# Designing a helical minibinder against a DUF982 domain-containing protein

The site on this DUF982 domain-containing protein poses a mixed chemical problem. Its largely helical surface sets aromatic and aliphatic side chains among acids and arginines, so a binder must cover hydrophobic groups while accommodating charges of both signs.

Target sequence: MDDKRFPSPLELRLTEAHTRRVATVWEAIECLQTQWPISTLPAYRAAMRACRDALDGLRPVSEARRAFRTAAREAGLLGAKAGPPARPVSQDINPRRTGAPATQSRSA

Starting binder, 84 residues: LRMSRYFRKQYRKLAKEDPKAGREVRRILRELRKARTSKEKRRVLKKLAKTLEKASEKSKVFKSEKERRRFLRMLEIIMDDYLN

Here is the predicted structure of the unmutated complex.
């Protein structure tokens, strides 16, 4: 079974003391269903649908990550350090900086 | 009822393994098409969830409890999308 890995992980602040690193579509679904403070917000449903579509191969995983990040922002889970995963000390290489520039697919 | 491709793949394996559960699910889906009110739809979907949960507990299709839970989580997504 393919977990559909994100291009880069997303860190969520679930509580002041607990963060979670979300690296796959399945992990995002688990977070949405078990750790979301409010599941009636519009971005929540959009994220759930995008994750489902990515598992089906009908939507790029990068789009599911973006929808998940938007839902996390809406729910207040991105904290003060919410942002793209381009961390200065990480091995997490941003694909758009190392290859031919594809379309800018980040949330702008 | 929009089913995901992932869910349908797992469900087909389950129905092949357990044809009685497969027939019951098809009967419930026919009942769902006839439901007109939100109350009726919710009742029928609850029946569907119970049927599939019971079938999944006895199934050998799922190699782990994690995989079984994923199947049921996807069902929850499908049902929630249908009702909203």
């Amino acid at each position: 079974m393919d977990d559909k890995r994100f291009p880069s992980p997303l860190e969520l602040r679930l509580t002041e003391a607990h963060t979670r690193r979300v690296a796959t579509v399945w992990e995002a679904i688990e977070c949405l269903q078990t750790q979301w403070p409010i599941s009636t917000l519009p971005a929540y449903r959009a994220a759930m649908r995008a994750c489902r579509d990515a598992l089906d191969g009908l939507r790029p995983v990068s789009e599911a990550r973006r929808a998940f990040r938007t839902a996390a922002r809406e729910a207040g889970l991105l904290g003060a350090k919410a942002g793209p995963p381009a961390r200065p000390v990480s091995q997490d290489i941003n694909p758009r900086r190392t290859g031919a520039p594809a379309t800018q697919s980040r949330s702008a | 009822l929009r089913m995901s491709r992932y869910f349908r793949k797992q469900y087909r394996k389950l129905a092949k393994e357990d044809p009685k559960a497969g027939r019951e699910v098809r009967r419930i889906l026919r009942e769902l098409r006839k439901a007109r009110t939100s109350k009726e739809k919710r009742r029928v979907l609850k029946k569907l969830a119970k049927t599939l949960e019971k079938a999944s507990e006895k199934s050998k299709v799922f190699k782990s409890e994690k995989e079984r839970r994923r199947f049921l989580r996807m069902l929850e997504i499908i049902m929630d999308d249908y009702l909203n």

All structures and binding effects were computed with a model rather than measured. Each mutant was made from, and compared with, the parent, meaning the best design up to that point.

At the start, binder R5 and Y6 in helix 1 met target D56, and Y6 lay against target W26. Most other contacts came from binder helix 4, which ran from target D3 and W26 past Q33 to R49 and R52.

## 1. Positions 73, 74 and 77

With R to S at position 73, M to E at 74 and I to W at 77, the binder was predicted to underperform the parent. R73 had hydrogen-bonded to target Q33, M74 had touched target R52, and I77 had nestled against target I29, M48 and R52. The mutant could not be placed reliably, but lost reach, added charge and crowding were all plausible costs.

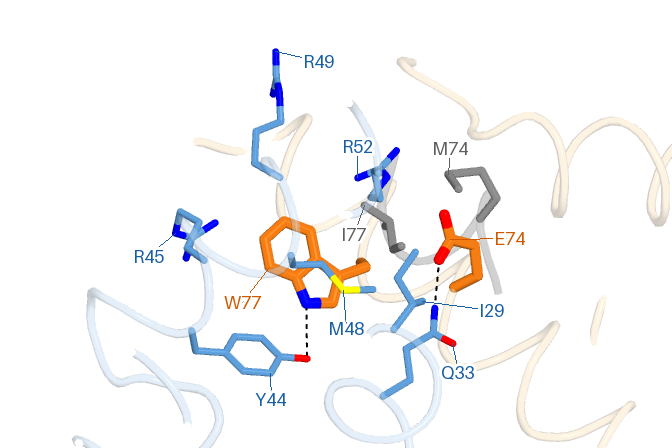
I to W at 77 and M to E at 74 (old side chains gray, new orange), with target I29, M48 and R52 in blue. Only one of the repeated predictions is pictured each time, with dashes for its possible hydrogen bonds; some don't hold up in repeat predictions, and the text doesn't count them.

## 2. Positions 6, 27 and 51

For Y to F at position 6, R to K at 27 and T to I at 51, predicted binding was essentially unaffected. F6 still rested on target W26, although the backbone hydrogen bond to target D56 disappeared. Positions 27 and 51 made no lasting target contact. The ring may have mattered more than its hydroxyl. The parent stayed.

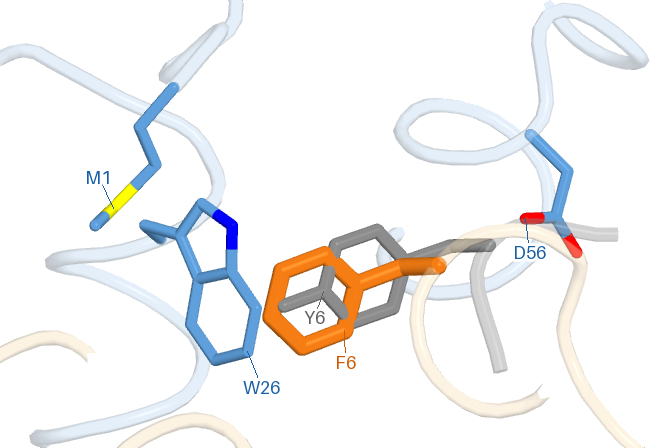
Y to F at 6, with target W26 and D56.

## 3. Positions 10, 76 and 81

In this model, Q to L at position 10, E to N at 76 and D to Y at 81 left the binder worse at binding. Q10 had been off the interface and E76 only grazed target Q33, whereas D81 formed salt bridges with target R49 and R52. Losing that acid was the likeliest cause, although the mutant's pose was uncertain.

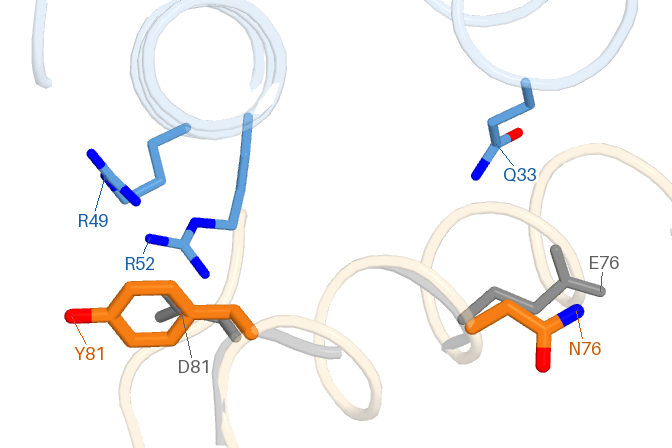
D to Y at 81 and E to N at 76, overlaid on the parent's pose, with target Q33, R49 and R52.

## 4. Positions 67, 76 and 84

Carrying E to D at position 67, E to S at 76 and N to D at 84, the binder was predicted to roughly match the parent, which was retained. S76 hydrogen-bonded to target Q33 and D84 gained a salt bridge to target R45, while position 67 stayed clear. However, binder D81 lost its bridge to target R49, perhaps offsetting the gains.

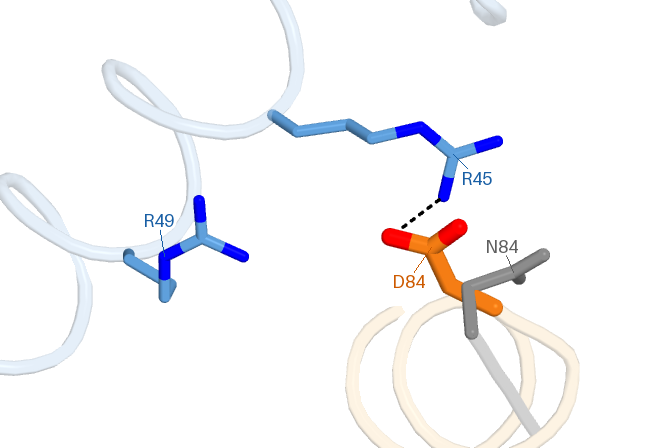
N to D at 84, with target R45 and R49.

## 5. Positions 70, 81 and 84

After R to W at position 70, D to T at 81 and N to E at 84, predicted binding suffered. R70 had paired with target D3 and leaned on target W26, and N84 had touched target R45. No dependable pose emerged. Neutralizing 70 and 81 removed salt bridges at both ends of helix 4, which E84 apparently could not replace.

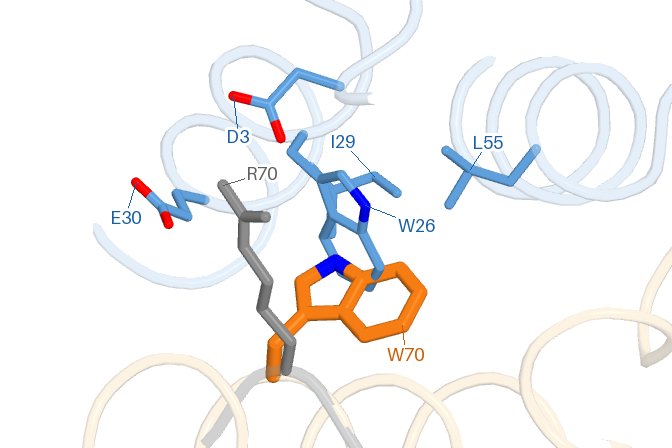
R to W at 70, overlaid on the parent's pose, with target D3 and W26.

## 6. Positions 5, 70 and 80

The model judged that R to H at position 5, R to M at 70 and D to Q at 80 weakened binding. R5 had hydrogen-bonded to target D56, while D80 merely brushed target R45. The new contacts were unresolved, but both arginine mutations withdrew positive charge from beside target acids.

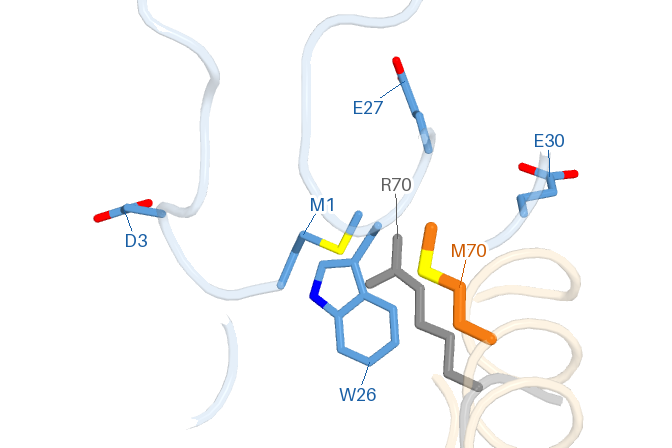
R to M at 70, with target D3, W26 and E30.

## 7. Positions 2, 70 and 74

With R to I at position 2, R to Y at 70 and M to F at 74, the binder was expected to bind about as well as the parent, which stayed. Its pose was doubtful, and the contacts did not explain the tie. Aromatic packing near target W26 might have compensated for the lost salt bridge to target D3. Binder R2 had only skimmed target R52.

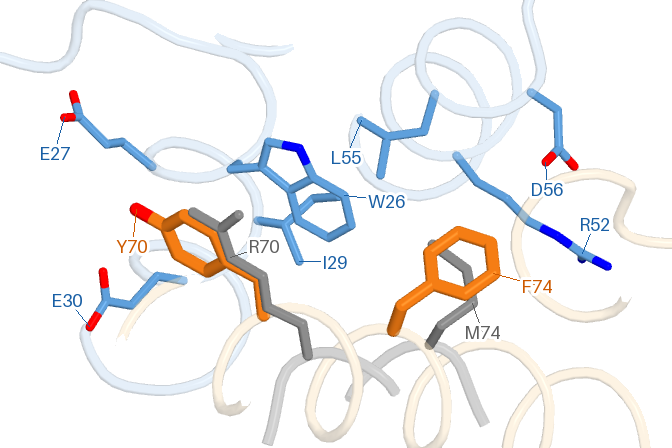
M to F at 74 and R to Y at 70, with target W26, I29 and R52.

## 8. Positions 5, 70 and 73

Predicted binding declined with R to V at position 5, R to S at 70 and R to P at 73. These arginines had reached target D56, D3 and Q33, respectively. The shorter replacements probably could not, and proline may have distorted helix 4, though no trustworthy pose showed this.

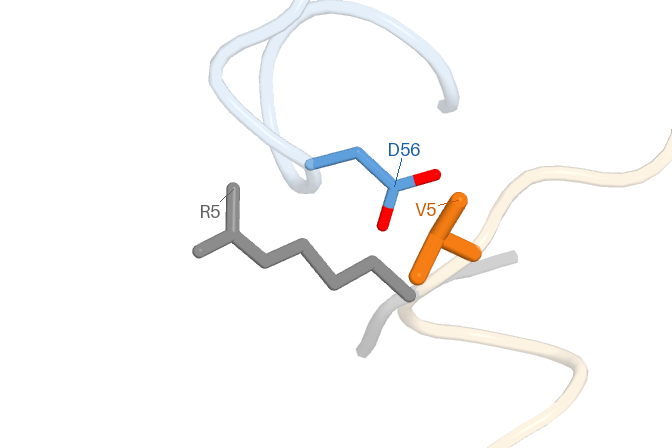
R to V at 5, with target D56.

## 9. Positions 6, 81 and 84

In the model, Y to F at position 6, D to Y at 81 and N to D at 84 gave a poorer binder, with an uncertain pose. F6 and D84 had each appeared in a neutral mutant, so suspicion fell on Y81, which could not form salt bridges with target R49 and R52.

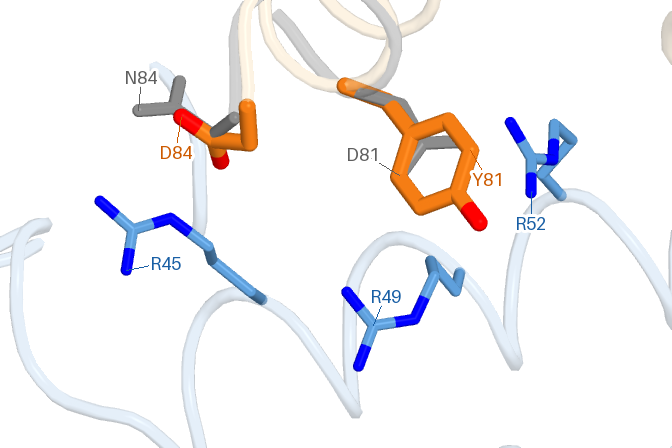
D to Y at 81 and N to D at 84, overlaid on the parent's pose, with target R45, R49 and R52.

## 10. Positions 70, 74 and 81

Given R to I at position 70, M to E at 74 and D to V at 81, the binder was predicted to fall behind the parent. Its placement was unclear. The mutations removed the charges that paired with target D3, R49 and R52, and put an acid where methionine had packed. Any of these could have hurt.

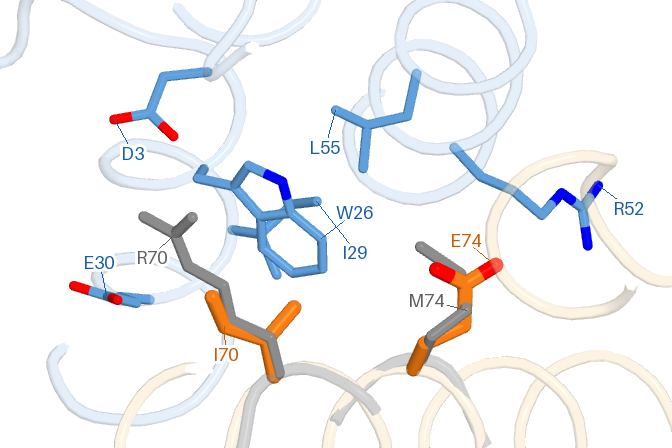
R to I at 70 and M to E at 74, overlaid on the parent's pose, with target D3, W26 and R52.

## 11. Positions 6, 70 and 73

Under Y to L at position 6, R to I at 70 and R to T at 73, computed binding worsened. Y6 and R70 had both covered target W26, and R73 had bonded to target Q33. The smaller side chains may have left that surface exposed, but the pose was too uncertain to tell.

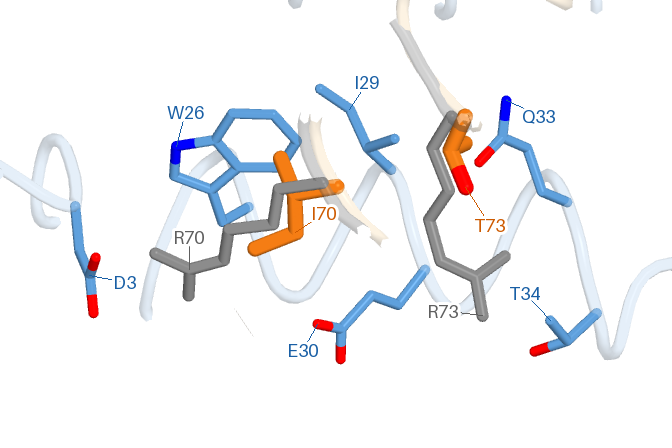
R to T at 73 and R to I at 70, overlaid on the parent's pose, with target D3, W26 and Q33.

## 12. Positions 58, 77 and 78

In this model, K to R at position 58, I to V at 77 and I to L at 78 left the binder better at binding, and all were carried forward. V77 kept target M48 but released I29 and R52, L78 newly grazed target R52, and position 58 remained off the interface.

Binder R73 lost its side-chain hydrogen bond to target Q33, and binder R2 approached the like-charged target R49, so the contacts did not readily explain the gain. The smaller valine may have let helix 4 settle differently: in this new parent, M74 also touched target W26 and E76 hydrogen-bonded to target Q33.

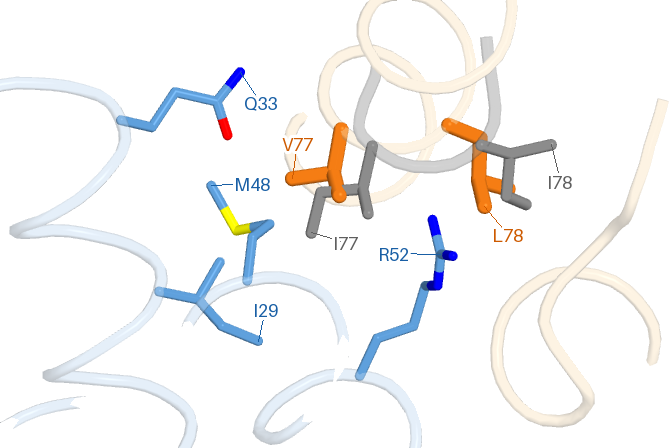
I to V at 77 and I to L at 78, with target I29, M48 and R52.

## 13. Positions 74, 76 and 81

With M to V at position 74, E to L at 76 and D to Y at 81, the binder was predicted to fall far short of the parent. No convincing pose was found. Valine lacked methionine's reach toward target W26 and R52, leucine could not hydrogen-bond to target Q33, and tyrosine again removed the acid facing the target arginines.

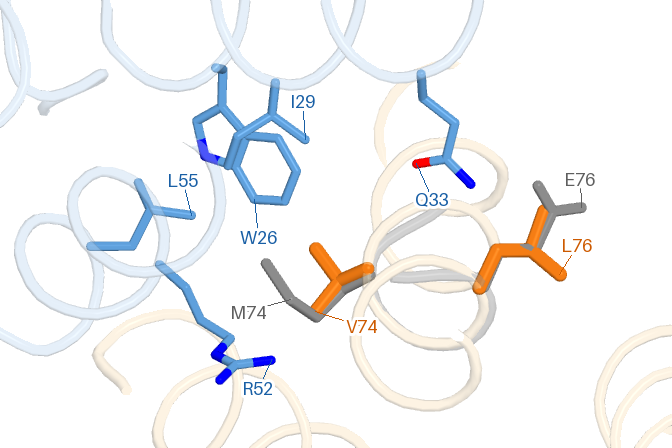
E to L at 76 and M to V at 74, overlaid on the parent's pose, with target W26, Q33 and R52.

## 14. Positions 6, 25 and 73

For Y to F at position 6, V to I at 25 and R to Y at 73, predicted binding dropped. F6 had been tolerated earlier, and V25 lay outside the interface. A rigid ring may have fitted poorly where flexible R73 had lain across target I29, E30 and Q33, though the pose remained unsettled.

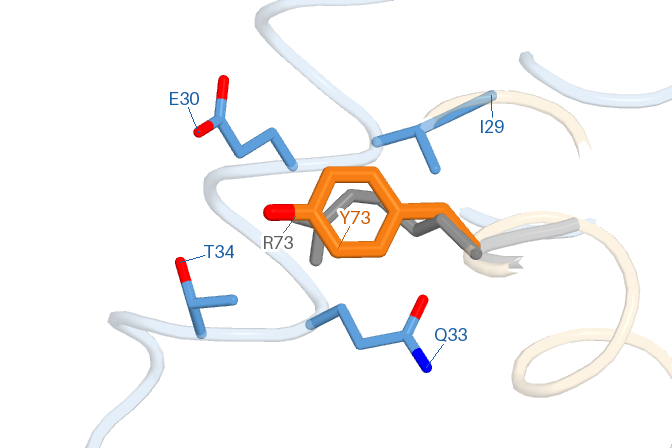
R to Y at 73, overlaid on the parent's pose, with target I29, E30 and Q33.

## 15. Positions 69, 73 and 82

The model indicated that R to K at position 69, R to L at 73 and Y to A at 82 made the binder far better, and this mutant became the parent. Only position 73 contacted the target, where leucine gave up I29 but stayed against E30 and Q33.

Elsewhere, binder Y6 gained target L55, V77 reached target Q33, and D80 hydrogen-bonded to that glutamine. Binder M74 left target R52, and binder R2 no longer sat near the like charges of target R49 and R52. Compact, helix-favoring leucine may have allowed closer seating, but its contribution was not isolated.

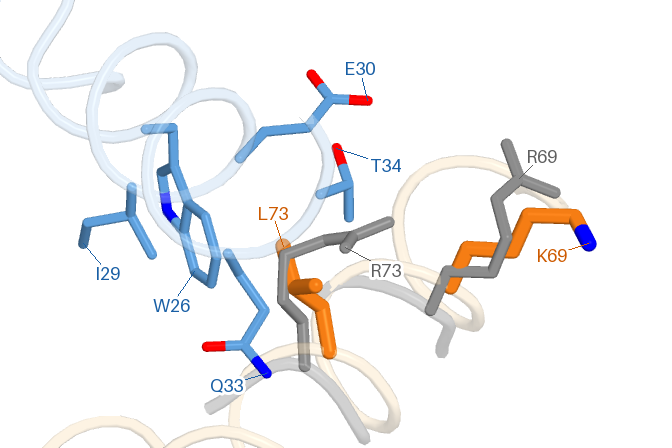
R to L at 73 and R to K at 69, with target I29, E30 and Q33.

## 16. Positions 4, 73 and 78

With S to T at position 4, L to F at 73 and L to K at 78, the binder was predicted to trail the parent badly, and its pose was unreliable. S4 had only brushed target D56. Phenylalanine may have crowded target E30 and Q33, while lysine risked repulsion from target R52.

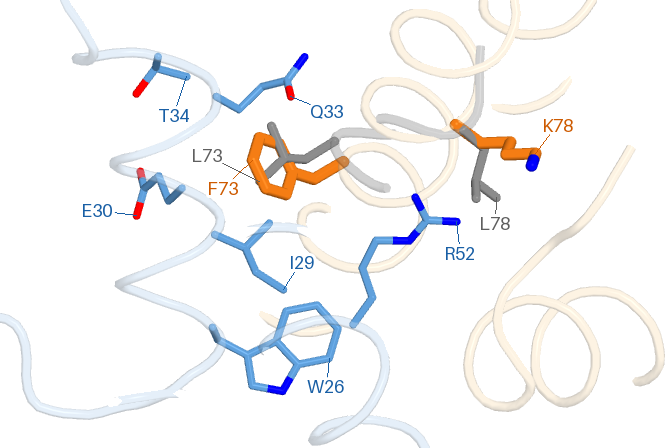
L to F at 73 and L to K at 78, with target E30, Q33 and R52.

## 17. Positions 66, 74 and 76

After K to Q at position 66, M to R at 74 and E to Q at 76, predicted binding fell sharply. K66 and E76 had made only glancing contact with target D3 and Q33, respectively. The main suspect was a charge replacing the methionine against target W26, though no firm pose supported this.

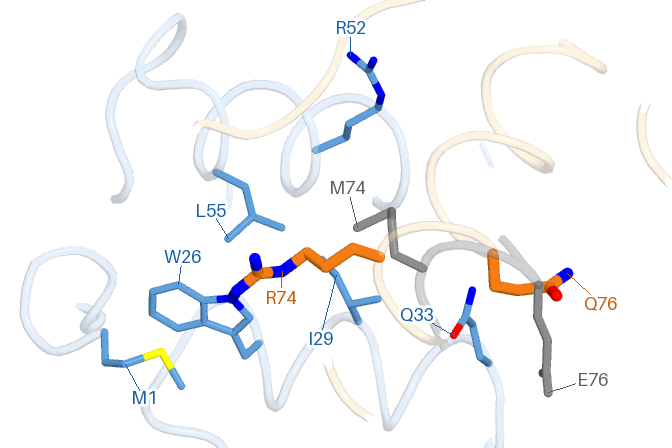
M to R at 74 and E to Q at 76, with target W26, Q33 and R52.

## 18. Positions 5, 66 and 80

In this model, R to N at position 5, K to N at 66 and D to H at 80 weakened binding. N5 kept the backbone hydrogen bond to target D56 but lost target L58. N66 left target D3, H80 lost the hydrogen bond to target Q33, and binder Y6 slipped off target L55. New contacts, including binder M74 against target I29 and L55, apparently did not compensate.

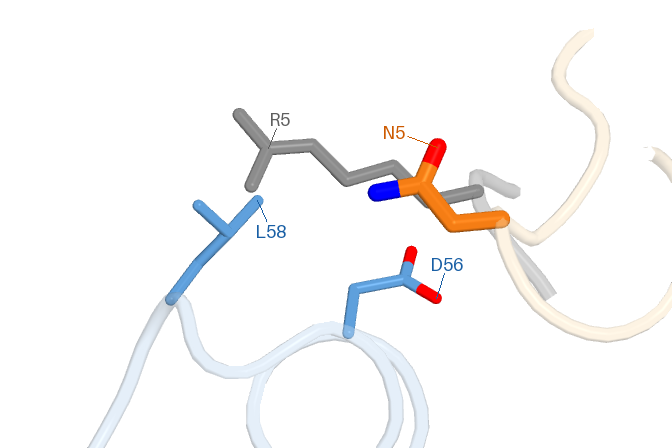
R to N at 5, with target D56 and L58.

## 19. Positions 4, 6 and 70

With S to K at position 4, Y to H at 6 and R to W at 70, the binder was predicted to do much worse than the parent. Its pose was unresolved. K4 replaced a marginal contact, histidine offered target W26 and L55 a smaller, more polar ring, and tryptophan could not form the salt bridge to target D3.

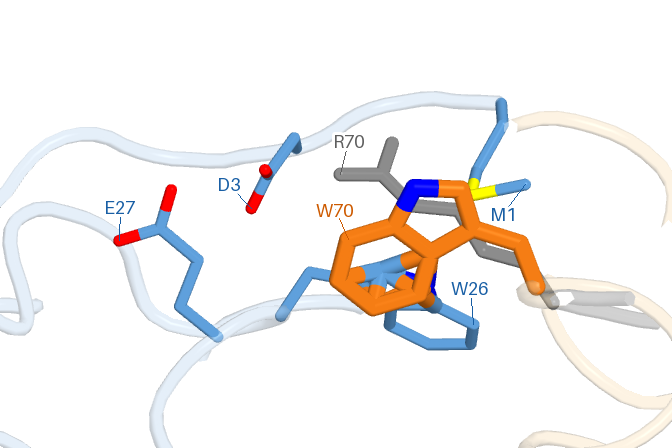
R to W at 70, with target D3 and W26.

## The resulting design

Mutant 15 was best overall, with a confidently modelled interface and far better predicted binding than the start. It carried R58, V77 and L78 from mutant 12, plus K69, L73 and A82.

Final sequence: LRMSRYFRKQYRKLAKEDPKAGREVRRILRELRKARTSKEKRRVLKKLAKTLEKASERSKVFKSEKERKRFLLMLEVLMDDALN

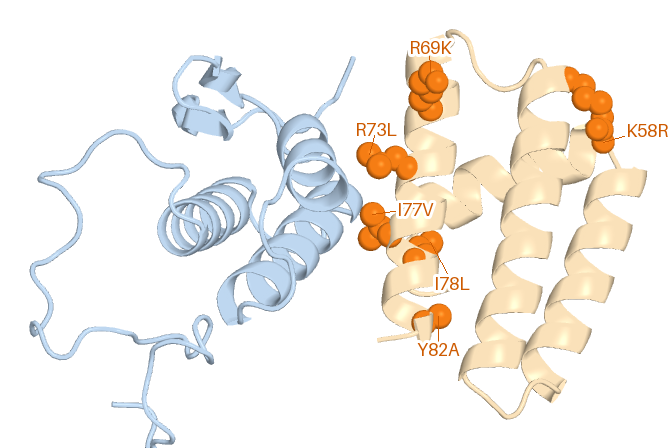
The final complex, with the target pale blue, the binder pale orange and side chains that differ from the start as orange spheres.

## What the predictions favor

Mutations always came in groups, so these preferences are inferences. The predictions favor a nonpolar face on binder helix 4: methionine at 74 against target W26, leucine at 73 against target E30 and Q33, and compact valine at 77 against target Q33, M48 and R52. In helix 1, they favor a long arginine at 5 along target D56 and L58, and tyrosine, or possibly phenylalanine, at 6 on target W26.

Around this core, they favor aspartate at binder position 81 for target R52, a hydrogen-bond acceptor at 80 for target Q33, and arginine at 70 for target D3 and W26, although one mutant with Y70 and F74 held level. They argue against losing the acid at 81, placing either charge at 74, adding a positive charge at 78, or putting bulky rings at 73 or 77.